Molecular recognition of a YCII-related protein by a helical minibinder

A binding site that mixes charged and nonpolar groups poses a problem of exchange. Each group that a binder covers must give up some of its water, and the new contact has to repay that cost. The site studied here, on a bacterial YCII-related domain-containing protein, was such a mixture. It was mostly helical, with adjoining loops and a strand, and its acidic and basic side chains lay among aromatic, aliphatic and small residues.

The target sequence was: MASVLCAQEEKKPADKNTGKKQFVYVLKLRPDLLKEENWKEADNAAVGRHFNYLKNLLAEGTLIFAGRTDVMNENTFGIAVFWATDESAAQKIMAGDAAVQAGVMTAQLLPFKVALIQNNSK

The starting design, a minibinder of 92 residues, was: SRAVREARRAIERVFRKVRERLDRVVETGELDEESVEYMLDGAQRRMNAAIDEGDLTEAEKERFKRRVERELQEDMADFRIRFRAARRARGE

Predicted starting complex, target first:
Amino acid sequence: MASVLCAQEEKKPADKNTGKKQFVYVLKLRPDLLKEENWKEADNAAVGRHFNYLKNLLAEGTLIFAGRTDVMNENTFGIAVFWATDESAAQKIMAGDAAVQAGVMTAQLLPFKVALIQNNSK
Amino acid sequence: SRAVREARRAIERVFRKVRERLDRVVETGELDEESVEYMLDGAQRRMNAAIDEGDLTEAEKERFKRRVERELQEDMADFRIRFRAARRARGE
């Protein structure tokens, strides 16, 4: 019976995350960078690399989703929700973000659970 | 009014910096179009916050925000044309 079920089921190529846990890192912009006049070229470049880093995590199946608030005040934040084997691996993923490395943003890592998510086939 | 003139000058300084940055990306290819859009969206949100903090009437704030949006859209459209042409010239 089990071998018949395996033979009839389509393989799940995205199951690279089997056995992994979910995490979020919460990003907050450095407070002075809430003001456009305080941005330097290096800050902008770091944000560009940060966005590309998240795109690469998404393409490899690590990132589940990312977003940021639509307002610009002291409560502005972003999130990256992703798979990692354990907290040590999750810390390395967060530390690899160029915005964190450059000090443009601070980040806080938390264990997480995606309870509901829209099925997007695009 | 003085508040309107000050807001205009501040916005003009930001756009000068934005355009210099876009020129550099066209030249170097260091960012892709999607990353530039993300970066400019951030700049727009910060400019809108500065407009809201200004000593302006609600009507003046709306006019400045609409101008910022229009000018960023125009600059992004110009950037896309120039960026793609530069990539073709490099054989990419």

The binder met the target through its first two helices and the loop between them. Each trial made one mutation in the baseline, the best design up to that point, and was judged against it. All structures and effects on binding described here came from computation, and none was measured.

Trial 1. Mutating glutamate 34 to asparagine, in the binder's second helix, left the predicted stability of the complex about the same. Glu34 had packed against the target's Phe51 and formed a salt bridge with its Lys55. The shorter, neutral asparagine only grazed these residues, which suggested that the glutamate's contacts contributed little on balance. The baseline kept Glu34.

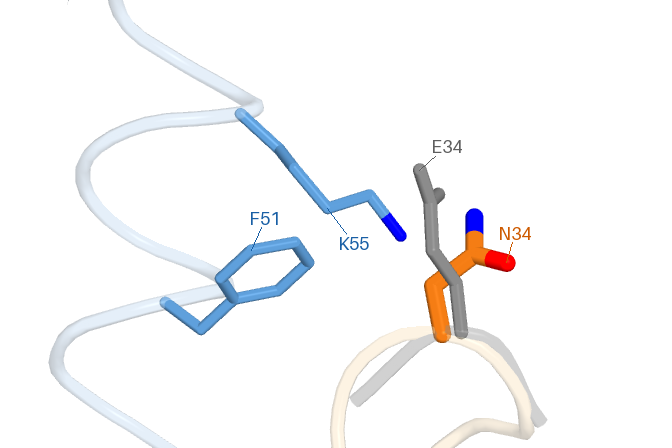
Glutamate 34 to asparagine beside the target's Phe51 and Lys55, with the old side chain in gray, the new one in orange and target residues in blue. Here and below, any dashes link polar atoms that lie close in one sampled model; the text goes by what most predictions agree on, which may be fewer bonds.

Trial 2. The mutation of aspartate 32 to methionine, in the binder's connecting loop, was predicted to destabilize the complex severely. Asp32 had formed a salt bridge with the target's Lys55, which methionine cannot do. The variant could not be placed on the target with confidence, so its contacts offered no explanation. The lost charge may have mattered, or the aspartate may have helped to shape the loop where it entered the second helix. Asp32 was retained.

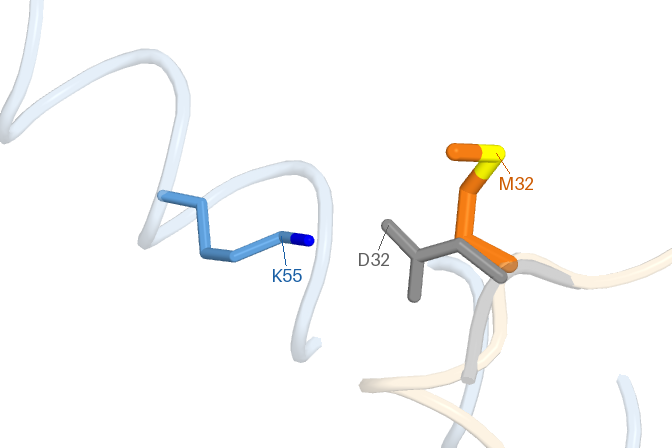
Aspartate 32 to methionine near the target's Lys55, with the variant superimposed on the earlier design's pose.

Trial 3. Changing arginine 45 to leucine in the second helix made the design more likely to bind, by the model. Arg45 had packed against the target's Asp70 and Met72 and formed a salt bridge with Asp70, but it had also brought a positive charge close to the target's Arg68. Leucine preserved the packing and carried no charge. Relief of that repulsion, together with a nonpolar partner for Met72, plausibly outweighed the lost bridge. The gain came even though the binder's Tyr38 lost its hydrogen bonding to Arg68 and its Ala49 drew away from Met72. The Leu45 variant became the baseline.

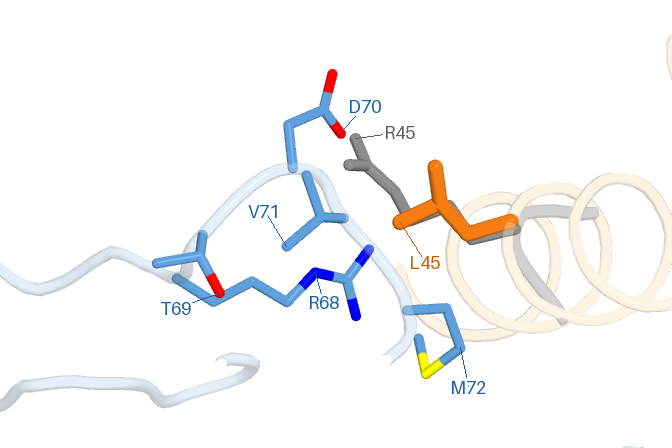
Arginine 45 to leucine, with the target's Arg68, Asp70, Val71 and Met72.

Trial 4. The model rated binding less likely after the mutation of glycine 42 to aspartate, also in the second helix. Gly42 had scarcely reached the target's Arg68 and Met72, whereas aspartate packed against its Val47 and formed a salt bridge with Arg68. Contacts shifted elsewhere too: the binder's Arg46 gained a hydrogen bond to the target's Asn44 but left its Leu34, and the binder's Tyr38 stopped packing on Arg68. The cost of stripping water from a carboxylate beside a valine, or of crowding its neighbors, may have exceeded the value of the new bridge. Glycine stayed.

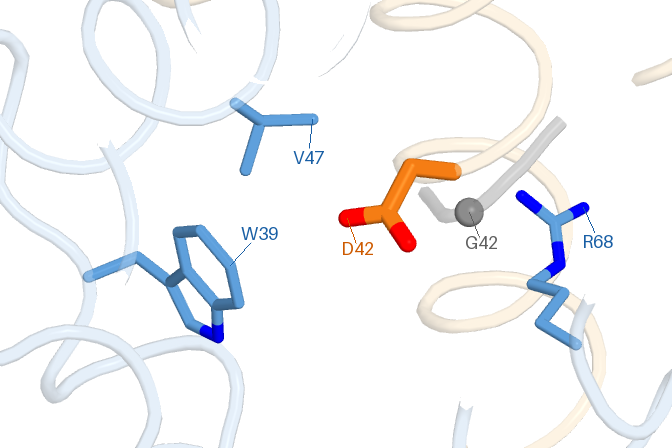
Glycine 42 to aspartate, with the target's Trp39, Val47 and Arg68.

Trial 5. With the mutation of leucine 31 to phenylalanine in the connecting loop, the complex was predicted to become far more stable. Leu31 had packed on the target's Gly48 alone, while the phenyl ring extended over Ala45, Gly48 and Arg49. Glycine and alanine leave a shallow patch on the face of a helix, and a broad, flat ring can lie close against such a surface. Fuller coverage of this patch was the likely source of the gain. Phe31 joined Leu45 in the baseline.

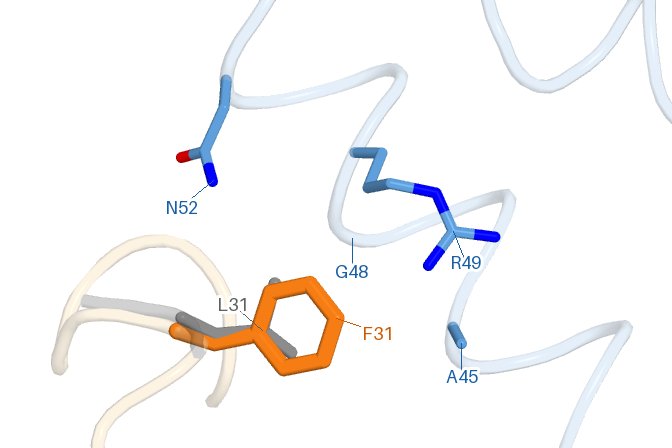
Leucine 31 to phenylalanine, with the target's Ala45, Gly48, Arg49 and Asn52.

Trial 6. In the first helix, the mutation of arginine 21 to phenylalanine was predicted to destabilize the complex. Arg21 had formed a salt bridge with the target's Glu41 and had both packed against and hydrogen-bonded to its Asn44. Phenylalanine merely brushed Asn44. The binder's Met39 also left Asn44 and met Val47, and new contacts from the binder's Lys17 and Ser35 did not make up the difference. This polar part of the target apparently suited a long, flexible side chain better than a rigid ring. The baseline was unchanged.

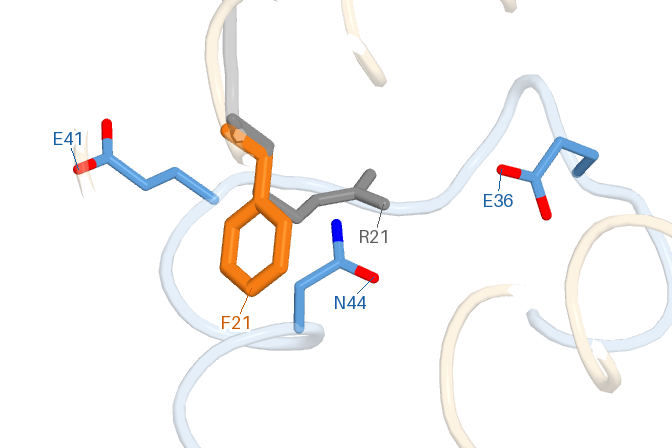
Arginine 21 to phenylalanine, with the target's Glu36, Glu41 and Asn44.

Trial 7. The mutation of glutamate 34 to isoleucine in the second helix lowered the modelled likelihood of binding. Isoleucine still packed on the target's Phe51 but had no salt bridge with Lys55. That loss alone was a poor explanation, because asparagine had given up the same bridge without penalty. A nonpolar side chain branched close to the backbone may simply have been ill suited to this spot near the start of the helix, next to the target's lysine. Glu34 remained.

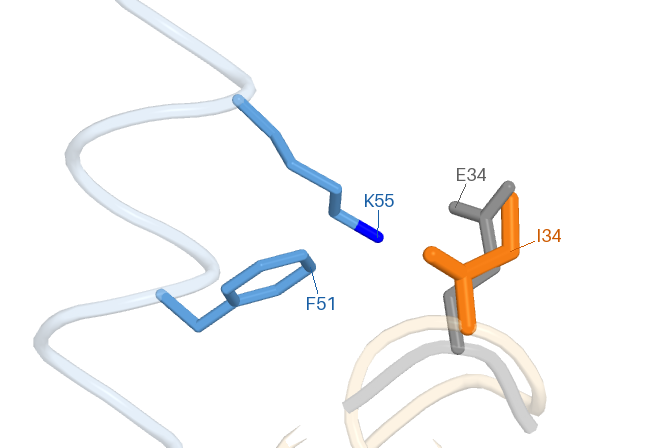
Glutamate 34 to isoleucine, with the target's Phe51 and Lys55.

Trial 8. Changing lysine 17 to arginine in the first helix had no clear effect on predicted stability. Lys17 had made only glancing contact with the target's Glu37, while arginine formed a hydrogen bond to the backbone of its Trp39. Such a bond may do little more than replace one made with water. The mutation was not adopted.

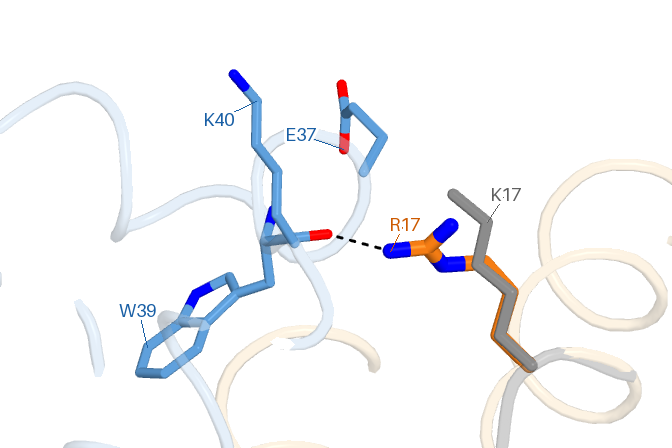
Lysine 17 to arginine, with the target's Glu37, Trp39 and Lys40.

Trial 9. After the mutation of glutamate 53 to alanine, late in the second helix, the design was about as likely to bind as before, by the model. Glu53 had formed a salt bridge with Lys35 in a target loop, and alanine made no lasting contact. Ion pairs between flexible side chains are often screened by solvent, which could explain why this one was dispensable. The baseline kept the glutamate.

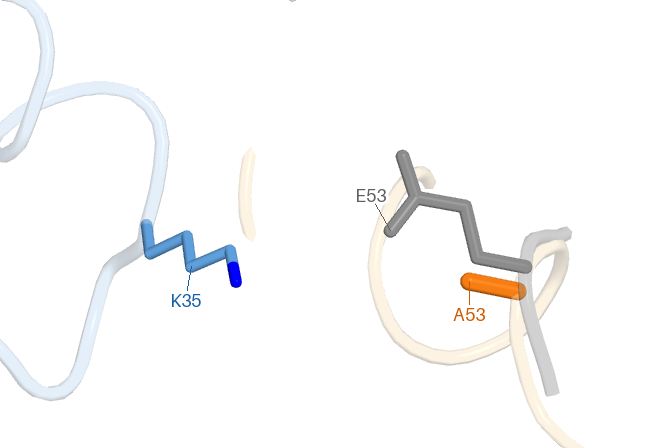
Glutamate 53 to alanine, with the target's Lys35.

Trial 10. A less stable complex was predicted for the mutation of tyrosine 38 to methionine in the second helix. Tyr38 had packed against the target's Val47, Phe51 and Arg68, with a backbone hydrogen bond to Arg68. Methionine retained only the contact with Phe51, and the binder's neighboring Met39 lost its packing on the target's Asn44. A slender, flexible chain seemed unable to fill the space that the ring had spanned. Tyr38 was kept.

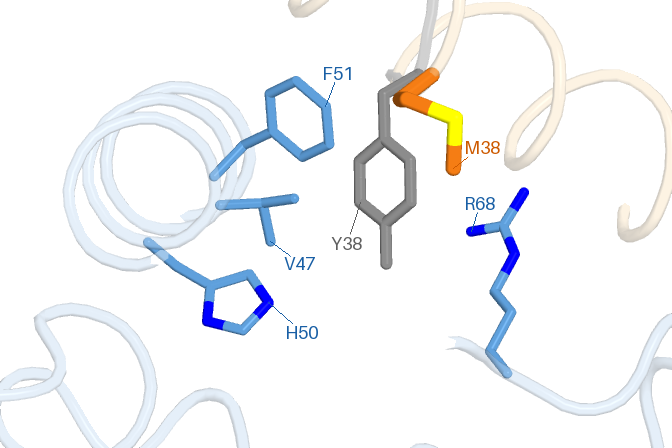
Tyrosine 38 to methionine, with the target's Val47, His50, Phe51 and Arg68.

Trial 11. The mutation of serine 35 to threonine, early in the second helix, was predicted to stabilize the complex. Ser35 had formed a hydrogen bond with the target's Asn52. Threonine kept that bond, added one to the target's Lys55, and packed against its Gly48 and Phe51. The extra methyl group probably filled a small gap and may have held the hydroxyl in a useful orientation, so that packing was gained with no sacrifice of polar contact. Thr35 was carried into the baseline alongside Phe31 and Leu45.

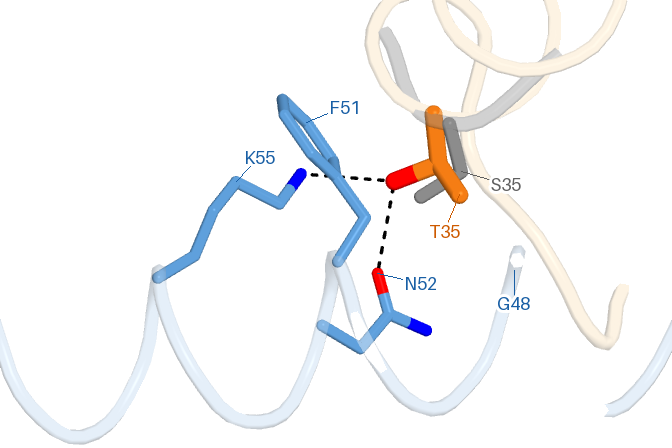
Serine 35 to threonine, with the target's Gly48, Phe51, Asn52 and Lys55.

Trial 12. Mutating tyrosine 38 to asparagine made binding far less likely, by the model. In this baseline Tyr38 packed against the target's Val47, Phe51 and Arg68 and hydrogen-bonded to Arg68. Asparagine reached only Phe51, and a renewed contact between the binder's Ala49 and the target's Met72 did not compensate. Like methionine, it left Val47 and Arg68 uncovered, and its small size and polarity probably deepened the penalty. The tyrosine stayed in place.

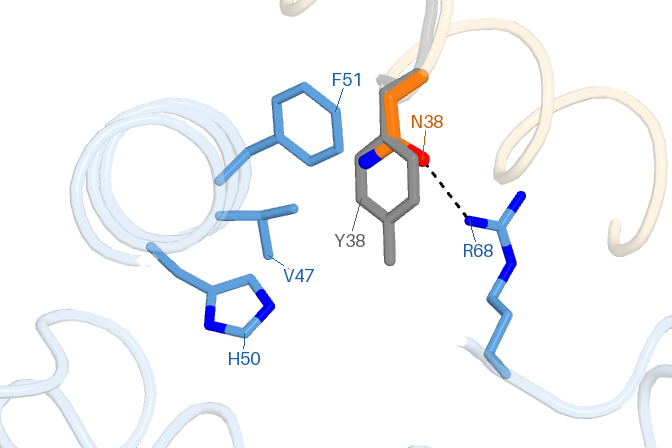
Tyrosine 38 to asparagine, with the target's Val47, His50, Phe51 and Arg68.

Trial 13. Predicted stability was essentially unaltered by the mutation of glutamate 12 to aspartate in the first helix. Neither side chain made a persistent contact with the target, and the charge was conserved, so there was little for the interface to register. The baseline stood.

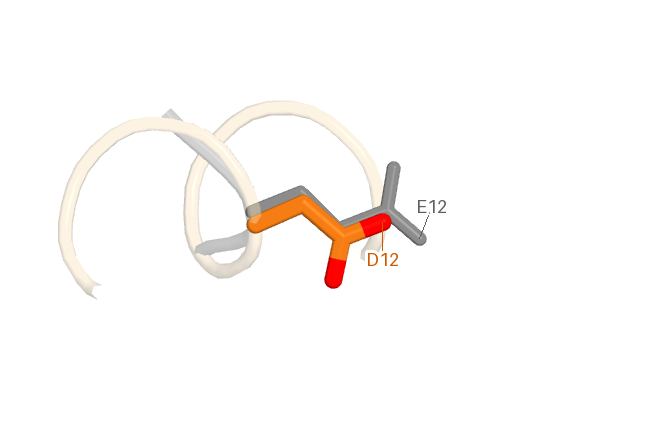
Glutamate 12 to aspartate, with no target residue near enough to be drawn.

Trial 14. The mutation of tyrosine 38 to phenylalanine left the modelled likelihood of binding much as it was. Removing the hydroxyl cost the hydrogen bond to the target's Arg68, but the ring still packed against Val47, Phe51 and Arg68. Taken with the methionine and asparagine variants, this pointed to aromatic packing as the main contribution of position 38. With no advantage to the change, tyrosine was retained.

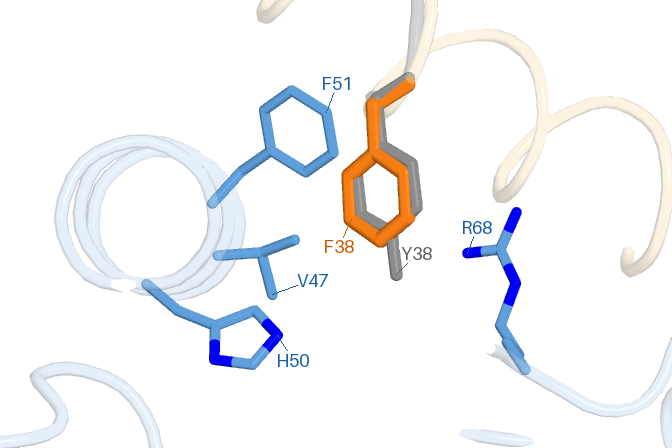
Tyrosine 38 to phenylalanine, with the target's Val47, His50, Phe51 and Arg68.

Trial 15. The mutation of arginine 21 to phenylalanine, repeated on the baseline containing Thr35, was again predicted to destabilize the complex. Here Arg21 had only packed against the target's Asn44, so a lost salt bridge could not account for both results. Phenylalanine made no sustained contact, while the binder's Tyr38 lost its packing on the target's Val47 and its Arg46 left the target's Leu34. In both trials the ring engaged Asn44 poorly and other contacts shifted, which suggested that the arginine helped to seat the binder. Arg21 remained.

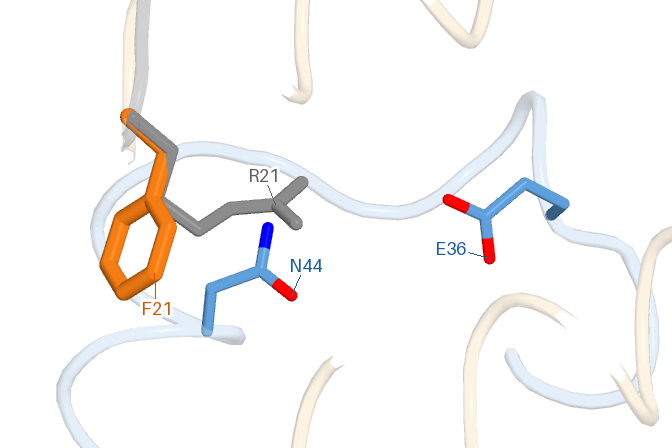
Arginine 21 to phenylalanine, with the target's Glu36 and Asn44.

Trial 16. The model predicted a large destabilization for the mutation of phenylalanine 31 to glutamate in the connecting loop. The ring had covered the target's Ala45, Gly48 and Arg49, whereas glutamate made only faint contact with Gly48 and Asn52. Nearby, the binder's Glu30 lost its salt bridge with Arg49, its Thr35 lost the hydrogen bond to Lys55, and its Met39 lifted off Gly48. Despite the neighboring arginine, the patch appeared to call for a nonpolar cover, which may also have supported the surrounding contacts. Phe31 was kept.

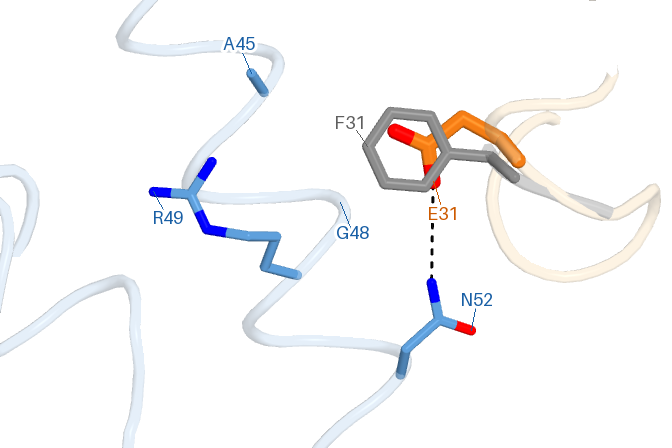
Phenylalanine 31 to glutamate, with the target's Ala45, Gly48, Arg49 and Asn52.

Trial 17. Changing glutamate 34 to glutamine made no appreciable difference to the predicted stability of the complex. Glutamine preserved the packing on the target's Phe51 and exchanged the salt bridge with Lys55 for a hydrogen bond, while the binder's Ala49 came to rest on the target's Met72. As with asparagine, a neutral amide seemed to serve as well as the charge. The baseline did not change.

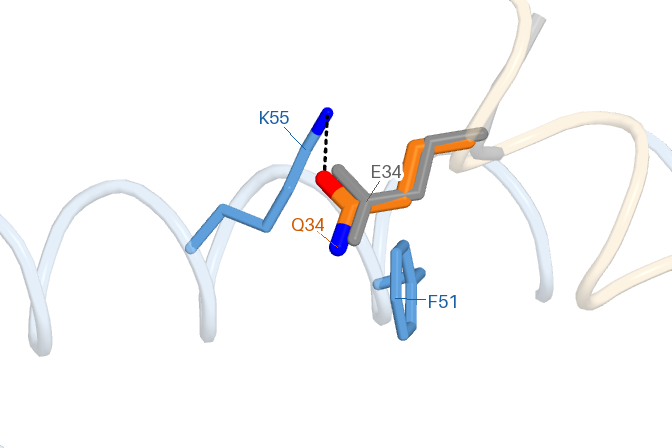
Glutamate 34 to glutamine, with the target's Phe51 and Lys55.

Trial 18. With the mutation of glutamate 34 to arginine, binding was neither clearly more nor clearly less likely, by the model. Arginine packed on the target's Phe51 without engaging Lys55. Elsewhere, the binder's Tyr38 gained a backbone hydrogen bond to the target's Arg68, and its Ala49 met Met72. Tolerance of a reversed charge strengthened the inference that the salt bridge mattered little, since every polar residue tried here was accepted and only isoleucine was penalized. Glu34 stayed.

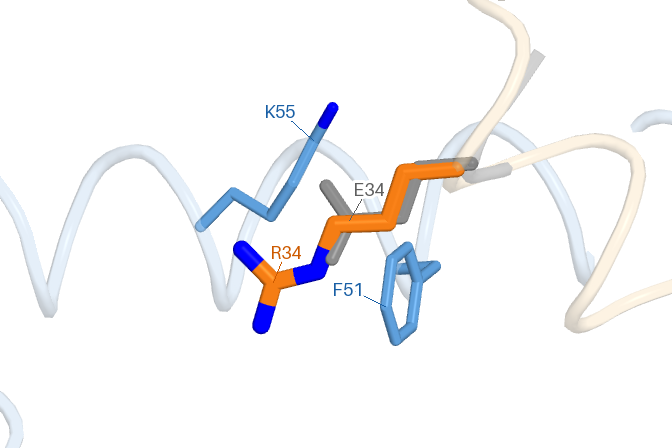
Glutamate 34 to arginine, with the target's Phe51 and Lys55.

Trial 19. The mutation of aspartate 41 to phenylalanine in the second helix was predicted to be roughly neutral for the complex. Asp41 had formed a salt bridge with the target's Arg68 in the starting design, but in this baseline it hardly reached that residue. Phenylalanine packed against the target's Asp70 instead. Little was given up, and a ring beside a carboxylate presumably offered little in return. The mutation was not carried forward.

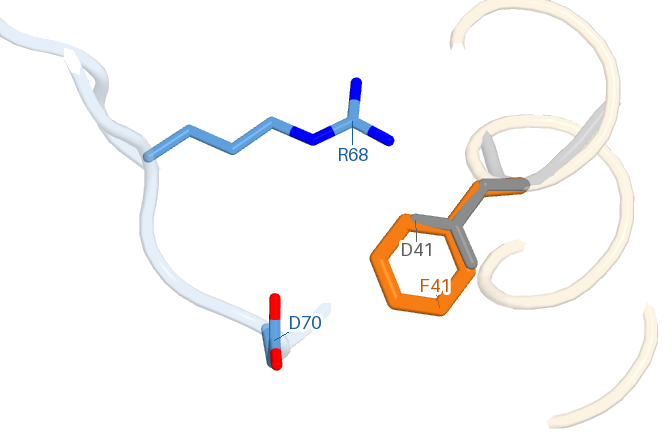
Aspartate 41 to phenylalanine, with the target's Arg68 and Asp70.

The best design overall was the baseline established in trial 11, which combined arginine 45 to leucine, leucine 31 to phenylalanine and serine 35 to threonine. By the model, it was far more likely to bind than the starting design, and its interface was predicted with confidence.

Its sequence was: SRAVREARRAIERVFRKVRERLDRVVETGEFDEETVEYMLDGAQLRMNAAIDEGDLTEAEKERFKRRVERELQEDMADFRIRFRAARRARGE

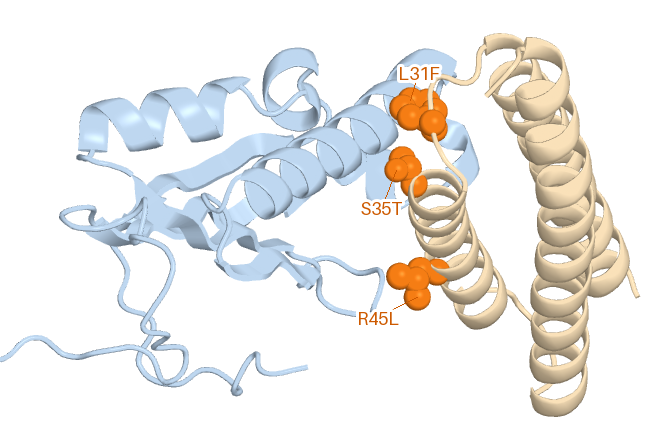
The final complex, with the target in pale blue, the binder in pale orange and the side chains that differ from the start as orange spheres.

The predictions favored close packing along the target helix that bears Gly48 and Phe51. On the binder, this meant phenylalanine at position 31 over the target's Ala45, Gly48 and Arg49, threonine at 35 to combine packing with hydrogen bonds to Asn52 and Lys55, and an aromatic ring at 38 against Val47, Phe51 and Arg68. At 45 they favored leucine against Asp70 and Met72 over an arginine whose charge approached Arg68. They also favored keeping the binder's Asp32 by the target's Lys55, its Arg21 by Asn44 and its small Gly42, although each was compared with only one alternative. The binder's Arg46 packed against the target's Leu34, Glu36, Trp39 and Met72, but its importance went untested.

Salt bridges were an unreliable guide, since those from binder positions 34 and 53 could be given up at little predicted cost. The choices the predictions argued against were a carboxylate at 31 or 42, a smaller, nonaromatic side chain at 38, phenylalanine at 21, methionine at 32 and isoleucine at the otherwise permissive, polar position 34.